A binder for this site on Campylobacter NAD kinase has to cover nonpolar side chains that lie among charged groups and exposed backbone, across a surface built from helices, strands and loops. The starting design is an 88-residue helical minibinder that meets it mainly with helices 1 and 3. Nothing here has been assayed: the structures and all changes in binding are a model's predictions.

Target sequence: MIDFSSLDCALVTTKDASTQKDAILKLEQILSHLGITMLLENHSAKELGRNDGLSKDEIFSRTKLVICLGGDGNYIGACRKFWEYGAYLFGVHTGRLGFLTDVVIDECAVFLAELKNGKFYLQQPKFLQAKLIKGQNFISKLAFNDITLMREKINSITQIDAFLDGKYFNSYIGDGLIISSPMGSTAYNMSAGGAIMHPQCEIYAITPVCSHALTQRPLILPSNFEVEFRSNDDVVVLMDGQDYVGLKDYDSLKVGISQTSINLIRRMGHDYFDVLRQKLRWGHQ

Starting design: MVEFHKSLVELYKMIKKQIKEKRGSLSEDKLAQLKEHQKTFKINRDDAKKTLKKLENGEGDEEDNKERAASYLNEMHQASLQMRKLLQ

A model of the two together, with the target as the first chain:
Amino acid sequence: MIDFSSLDCALVTTKDASTQKDAILKLEQILSHLGITMLLENHSAKELGRNDGLSKDEIFSRTKLVICLGGDGNYIGACRKFWEYGAYLFGVHTGRLGFLTDVVIDECAVFLAELKNGKFYLQQPKFLQAKLIKGQNFISKLAFNDITLMREKINSITQIDAFLDGKYFNSYIGDGLIISSPMGSTAYNMSAGGAIMHPQCEIYAITPVCSHALTQRPLILPSNFEVEFRSNDDVVVLMDGQDYVGLKDYDSLKVGISQTSINLIRRMGHDYFDVLRQKLRWGHQ
Amino acid sequence: MVEFHKSLVELYKMIKKQIKEKRGSLSEDKLAQLKEHQKTFKINRDDAKKTLKKLENGEGDEEDNKERAASYLNEMHQASLQMRKLLQ
Repeated sequence: MIDFSSLDCALVTTKDASTQKDAILKLEQILSHLGITMLLENHSAKELGRNDGLSKDEIFSRTKLVICLGGDGNYIGACRKFWEYGAYLFGVHTGRLGFLTDVVIDECAVFLAELKNGKFYLQQPKFLQAKLIKGQNFISKLAFNDITLMREKINSITQIDAFLDGKYFNSYIGDGLIISSPMGSTAYNMSAGGAIMHPQCEIYAITPVCSHALTQRPLILPSNFEVEFRSNDDVVVLMDGQDYVGLKDYDSLKVGISQTSINLIRRMGHDYFDVLRQKLRWGHQ
Repeated sequence: MVEFHKSLVELYKMIKKQIKEKRGSLSEDKLAQLKEHQKTFKINRDDAKKTLKKLENGEGDEEDNKERAASYLNEMHQASLQMRKLLQ
């Protein structure tokens, strides 16, 4: 288990540092009082008018700790960017609770002290994997929350055919479909009518989006299943809503749960169901 | 991405028309939720358009702008899904 007792620097990352200047500076002061130097990526330093930005290689030669400032989308972006450096991440917000960004900025000093004393646990979700197939070759992409297949043109009907081990099992006719991890089940999947899947479940879901067929339902599959999708229509593939590919450039798309995981740091008192109650207003009716 | 943005804009025009037609039959709670989703859609629509223009003109970091544009398009799409759900 990683030891933070000698922690002396950490990366602070956000999508747009210029919109988070006050929060970044506050976090820098908190870190400094604990003897921790704030590291910044080059683009974040530039957006703050600073010249102390570092490359990823420079950052991860010095620390494995990444503090993600902002909303869940920024956190997901950091996971996608830093998994290959062996990063350990937690998310910080300034007042709006996220499903992933669950540390209040005013509590960061206490949490960092807890972290240095080994009072934390790790959540290690596996990424979804999208394999874009062309001939005998493929390109692999990862998604933390979801892989979405959707029609590119609103006035066309889109058909996407699904295969398991080469055997056809369904067609998705409508706006498209969502492949969701358990971690992603409360994002786009939930909005489209999919089930909330507890992060400890070794499953994933295929959730239809505005299906033309009344009998279509979300389908939950074991994490070891790989599903192949094919379409003759103009279909776009989005990984976490942040990486866009046209399926027309490929023969098919294979999806499943990858072997690749990310290290998420959680407070010992983290309560998944409390987050659900607050975010979804459960128990207020 | 440009074609997807266009499609989402056209979808929003249809959604606006439906909101106007159903206003009398929608609860105040549903109308308030629709207004929030409309705000989210419009903000991301404008940000997507700006970012796509930067990509067309070769301005800024190409990979960062591609990621930003995809995020804005995704937010537009999710907002449209929510509005369509509330109008059912």

Each design makes one substitution in the parent, the best binder up to that point.

M1L changes the binder's first residue, which packs on the target's Y244. The predicted effect on binding is negative. The model finds no reliable pose, so any advantage of methionine's longer, flexible chain is conjecture.

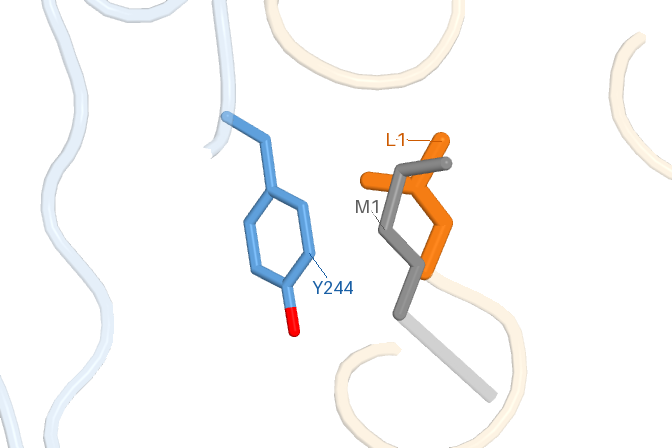
M1L beside the target's Y244, with the old side chain in gray, the new one in orange and the target in blue. Each close-up shows one of several predicted models, with close polar atoms joined by dashes; the discussion ignores those that don't recur across predictions.

H77E replaces a helix 3 histidine that packs on the target's M150 and Y188 and hydrogen-bonds to Y188. Predicted binding improves greatly, and this design becomes the parent. Glutamate keeps the same contacts, while the binder's R84 stops packing on the target's C210. The contacts alone do not explain the gain, though a carboxylate may accept the tyrosine's hydrogen bond better and suit the nearby positive charge of the target's R151.

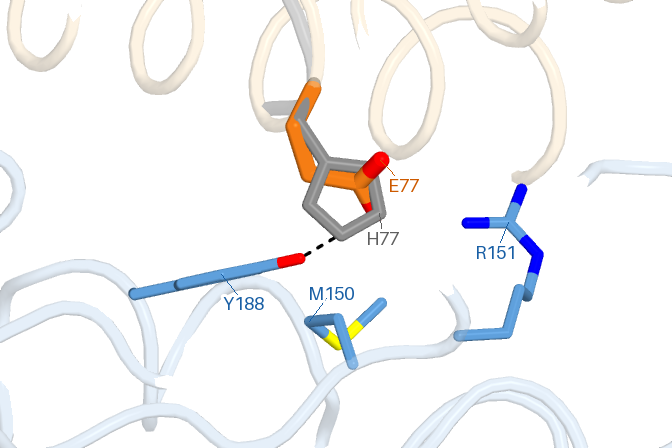
H77E with the target's M150, R151 and Y188.

Q82T shortens a helix 3 residue that hydrogen-bonds to the target's S191. Relative to the parent, the modelled interaction is about as strong, and the substitution is not kept. Threonine only grazes S191, suggesting that the hydrogen bond contributes little.

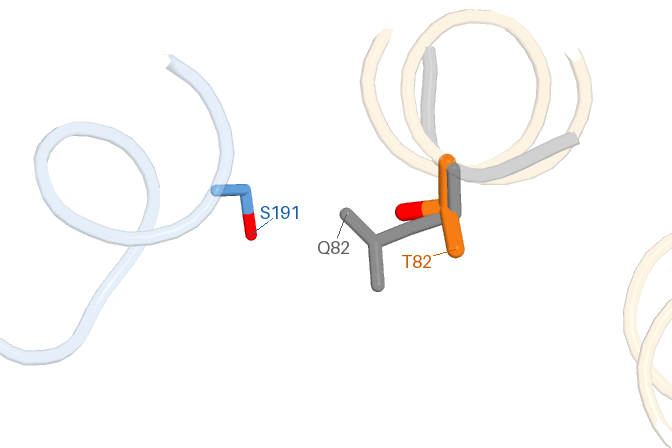
Q82T with the target's S191.

E3K reverses the charge of a helix 1 residue resting against the target's E152. With lysine here, predicted affinity falls. K3 still packs on E152 but also lies near the target's K248, whose repulsion may outweigh any benefit from the neighboring acid.

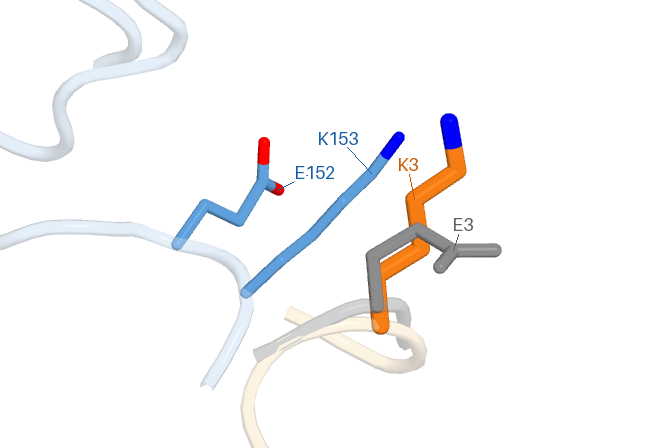
E3K with the target's E152 and K153.

R68K alters a helix 3 arginine that forms a salt bridge with the target's D16. Per the model, binding moves downward. Lysine retains the charge but makes no lasting target contact, so the bridge probably depends on arginine's reach and broad guanidinium group.

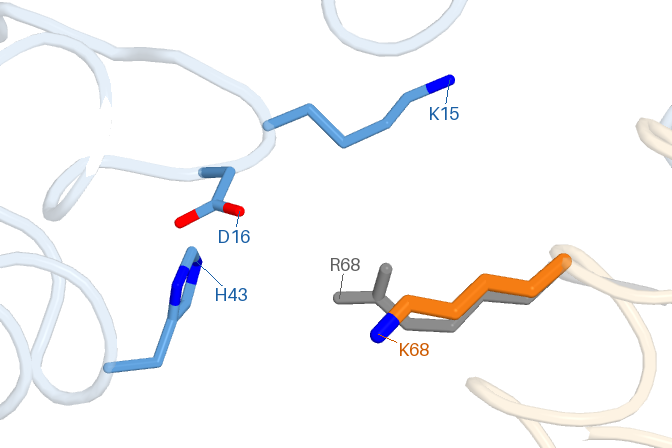
R68K with the target's K15, D16 and H43.

S7I replaces a helix 1 serine that packs on the target's K153 and hydrogen-bonds to the backbone of I154. The predicted effect is strongly negative. No dependable pose emerges; isoleucine lacks the hydroxyl and probably crowds the target's loop.

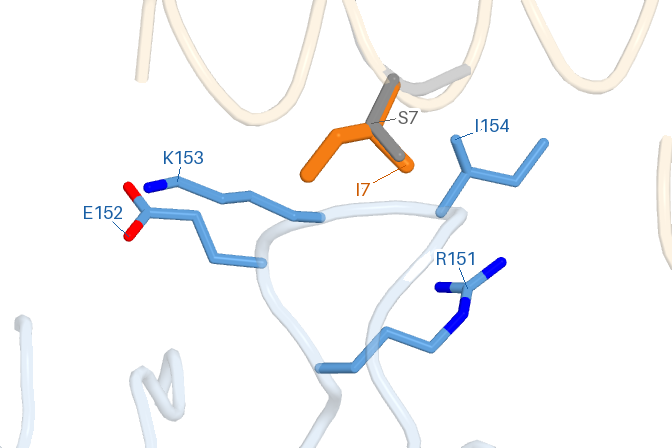
S7I laid onto the parent's pose, with the target's R151, E152, K153 and I154.

Q78A trims a helix 3 glutamine that lies against the target's Y188. Modelled binding suffers badly. The binder can no longer be placed with confidence, perhaps because a methyl group covers too little of the tyrosine ring.

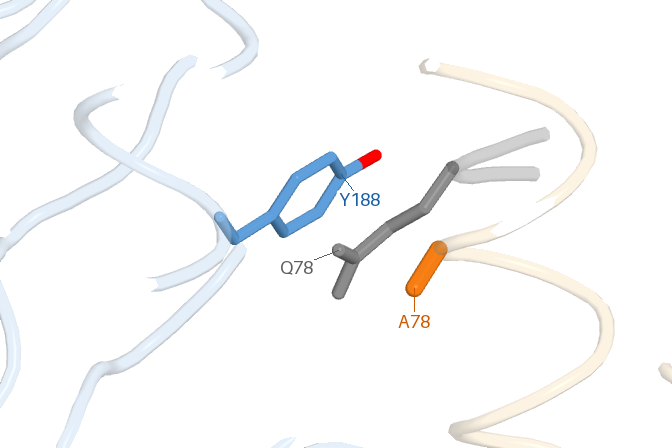
Q78A with the target's Y188.

K85E reverses a charge late in helix 3, where lysine hydrogen-bonds to the backbone of the target's S191. The predicted interaction is much weaker than the parent's. Glutamate holds no steady contact, plausibly because it cannot donate a hydrogen bond to a backbone carbonyl.

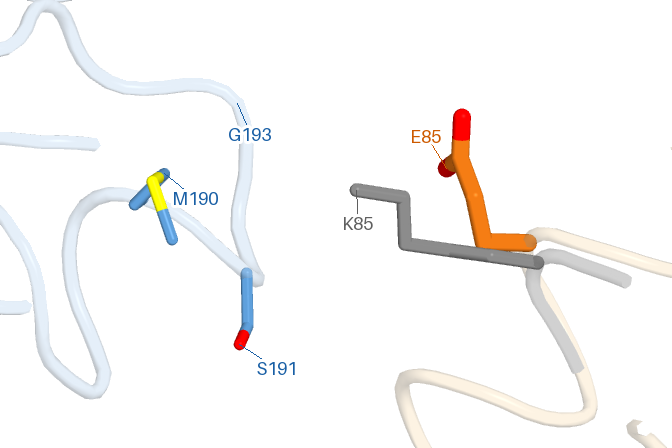
K85E with the target's M190, S191 and G193.

N74S shrinks a helix 3 residue that packs on the target's G241. Predicted affinity rises, and the substitution is carried forward. Serine still touches G241, and the binder's S71 gains a hydrogen bond to that glycine's backbone, although E77 loses its packing on the target's Y188. The smaller residue may let the helix settle against the loop in this parent.

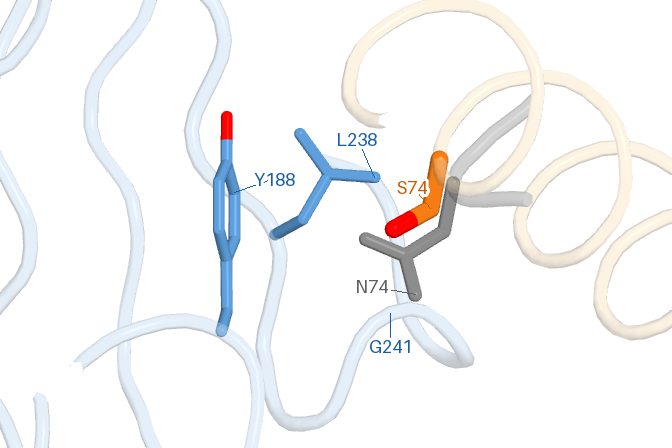
N74S with the target's Y188, L238 and G241.

S7Y puts an aromatic ring in place of the serine that touches the target's K153 and bonds to the I154 backbone. Computed binding drops sharply. Tyrosine hydrogen-bonds to the target's R151 and packs on R151, K153 and I154, but the pose shifts. The binder's M1 leaves Y244, and its E3 and F4 leave E152. Fresh contacts elsewhere, including a salt bridge from the binder's E63 to the target's K56, apparently do not make up for the displacement.

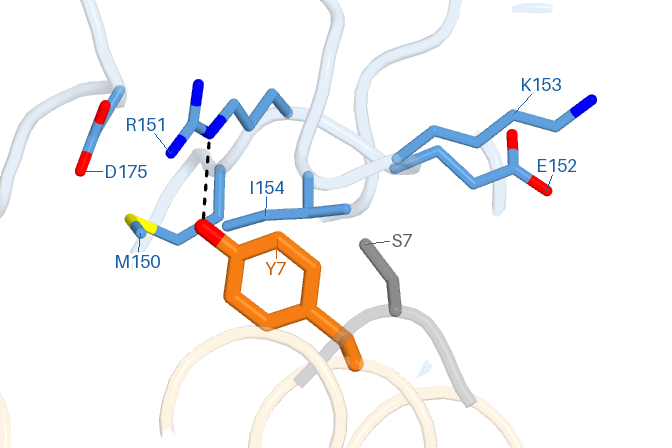
S7Y with the target's M150, R151, E152, K153, I154 and D175.

S7V swaps the same serine, with its hydrogen bond to the target's I154 backbone, for a compact branched residue. The modelled effect is strongly negative, and no trustworthy pose results. Valine, isoleucine and tyrosine all add bulk and remove the hydroxyl close to the helix, so crowding and the lost bond cannot be told apart.

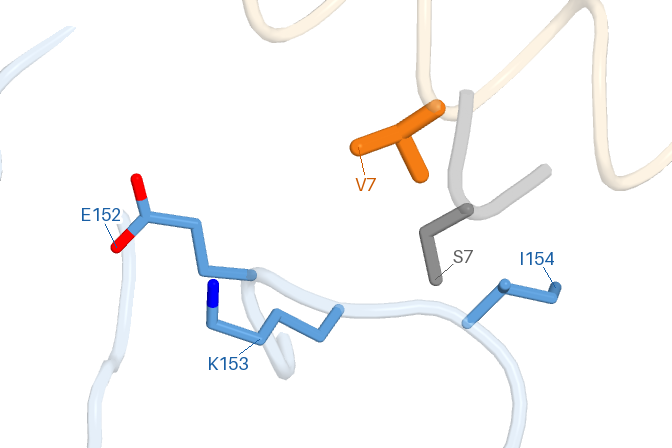
S7V with the target's E152, K153 and I154.

Q82L replaces a glutamine that, in the current parent, only brushes the target's S191. Predicted binding improves, making this design the parent. Leucine packs on S191, while the binder's S7 and E77 regain packing on the target's I154 and Y188, respectively. Leucine may offer nonpolar reach that threonine lacks, and it is also the better helix former.

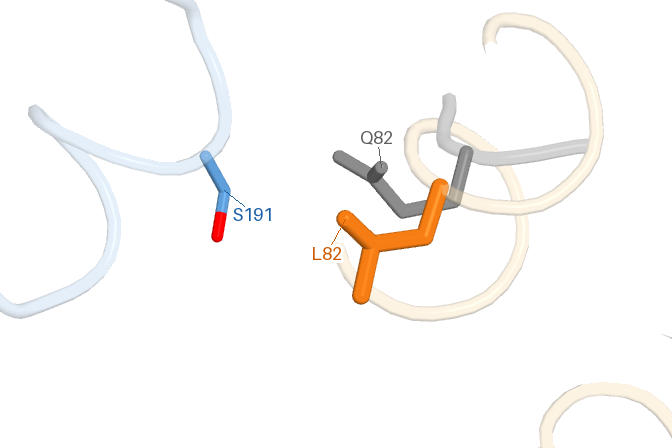
Q82L with the target's S191.

L81F enlarges a helix 3 residue nestled among the target's Y188, S191, A192 and V209. The modelled interaction is stronger, and the substitution is kept. Phenylalanine holds all those contacts and reaches C210, probably filling this largely nonpolar pocket more completely. The binder's A70 also gains the target's D243, while S7 loses its packing on K153 and I154, and L82 its packing on S191.

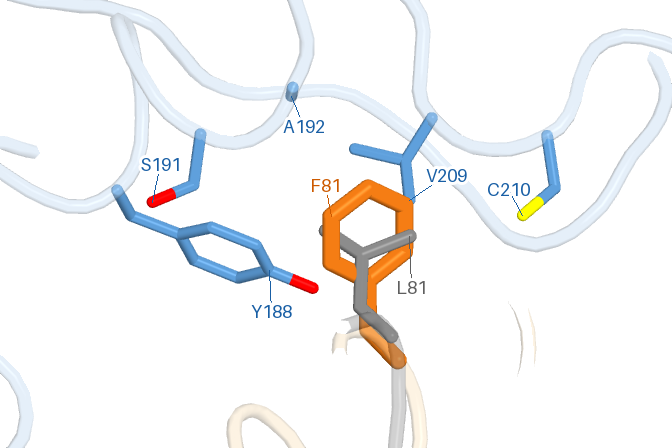
L81F with the target's Y188, S191, A192, V209 and C210.

A70G removes a helix 3 methyl group that packs on the target's Q242 and D243. Predicted affinity falls steeply. Glycine barely reaches the target's L238 and G241, and the binder's R68 stops packing on K15, although M1 and S7 each gain a contact. Lost packing and a more flexible helix are both plausible causes.

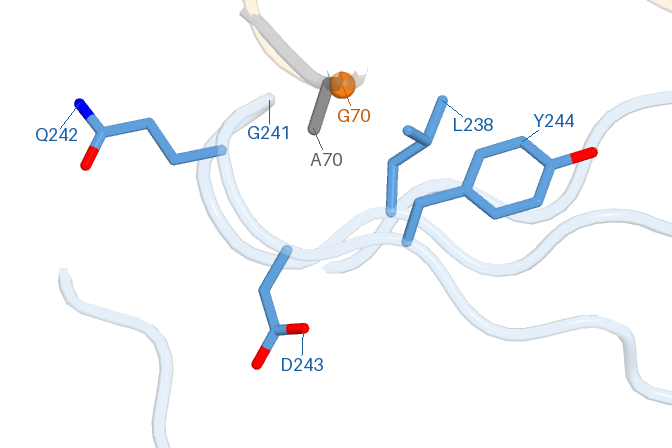
A70G with the target's L238, G241, Q242, D243 and Y244.

A70R places a long, charged side chain where that alanine meets the target's Q242 and D243. Per the model, binding moves far downward. The pose becomes uncertain despite the chance to pair with D243. Taken with the glycine result, this suggests a snug space that needs a side chain but has little room.

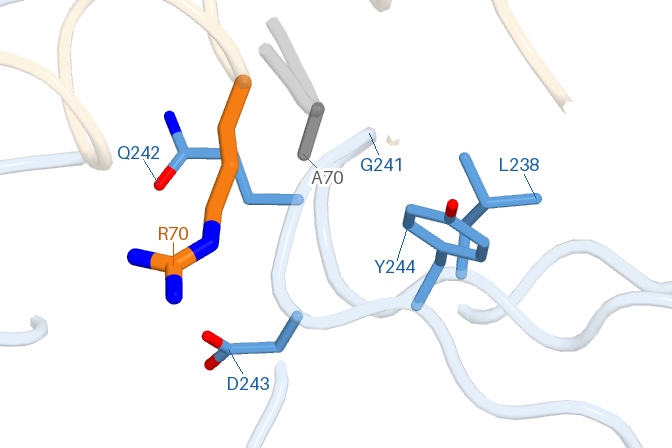
A70R with the target's L238, G241, Q242, D243 and Y244.

S74N restores asparagine where the binder's serine packs on the target's G241. The predicted effect is about neutral, so the parent keeps serine. Asparagine also packs on G241, while the binder's A70 loses D243. Serine's earlier advantage seems to depend on context and is no longer evident with F81 and L82 present.

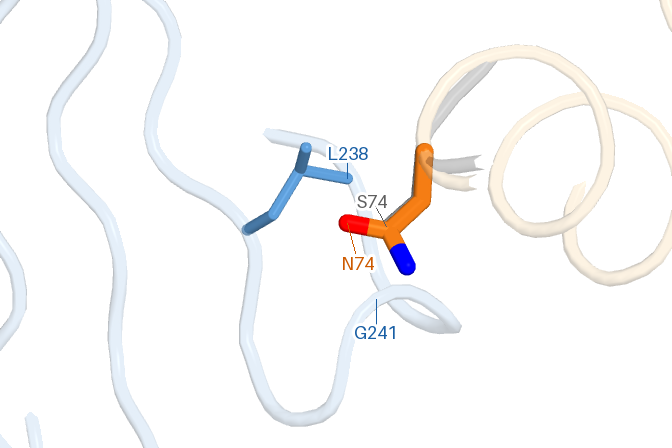
S74N with the target's L238 and G241.

The best design is N74S/H77E/L81F/Q82L. It has a confidently modelled interface and is predicted to bind far better than the starting design.

Final design: MVEFHKSLVELYKMIKKQIKEKRGSLSEDKLAQLKEHQKTFKINRDDAKKTLKKLENGEGDEEDNKERAASYLSEMEQASFLMRKLLQ

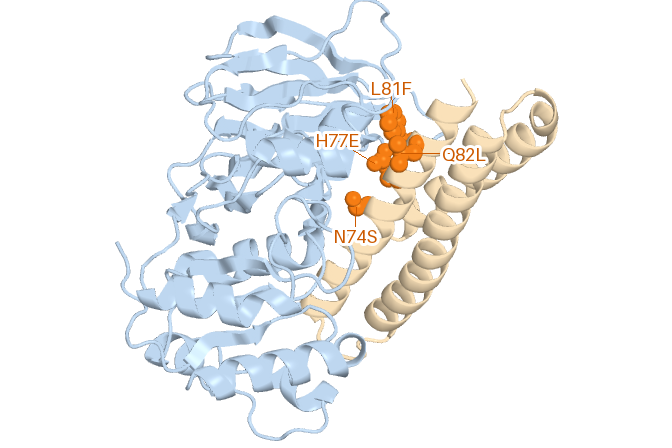
The whole final complex, with the target in pale blue, the binder in pale orange and side chains that differ from the start as orange spheres.

The predictions favor a binder whose helix 3 surrounds the target's Y188. Glutamate at 77 hydrogen-bonds to it and brings the largest step forward, glutamine at 78 lies against it, and phenylalanine at 81 fills the adjoining pocket. Leucine is favored at 82, though it makes no steady contact in the final complex. Arginine at 68 pairs with the target's D16, and lysine at 85 bonds to the S191 backbone.

Close to the target's loops, the model prefers small side chains: serine at binder position 7 for backbone hydrogen bonds to E152 and I154, and alanine at 70 against Q242 and D243. Position 74 takes serine or asparagine in the final context. Methionine at 1 and glutamate at 3 are best retained over leucine and lysine. The predictions argue against bulk at 7, glycine or arginine at 70, trimming 78 to alanine, lysine at 68 and a negative charge at 85.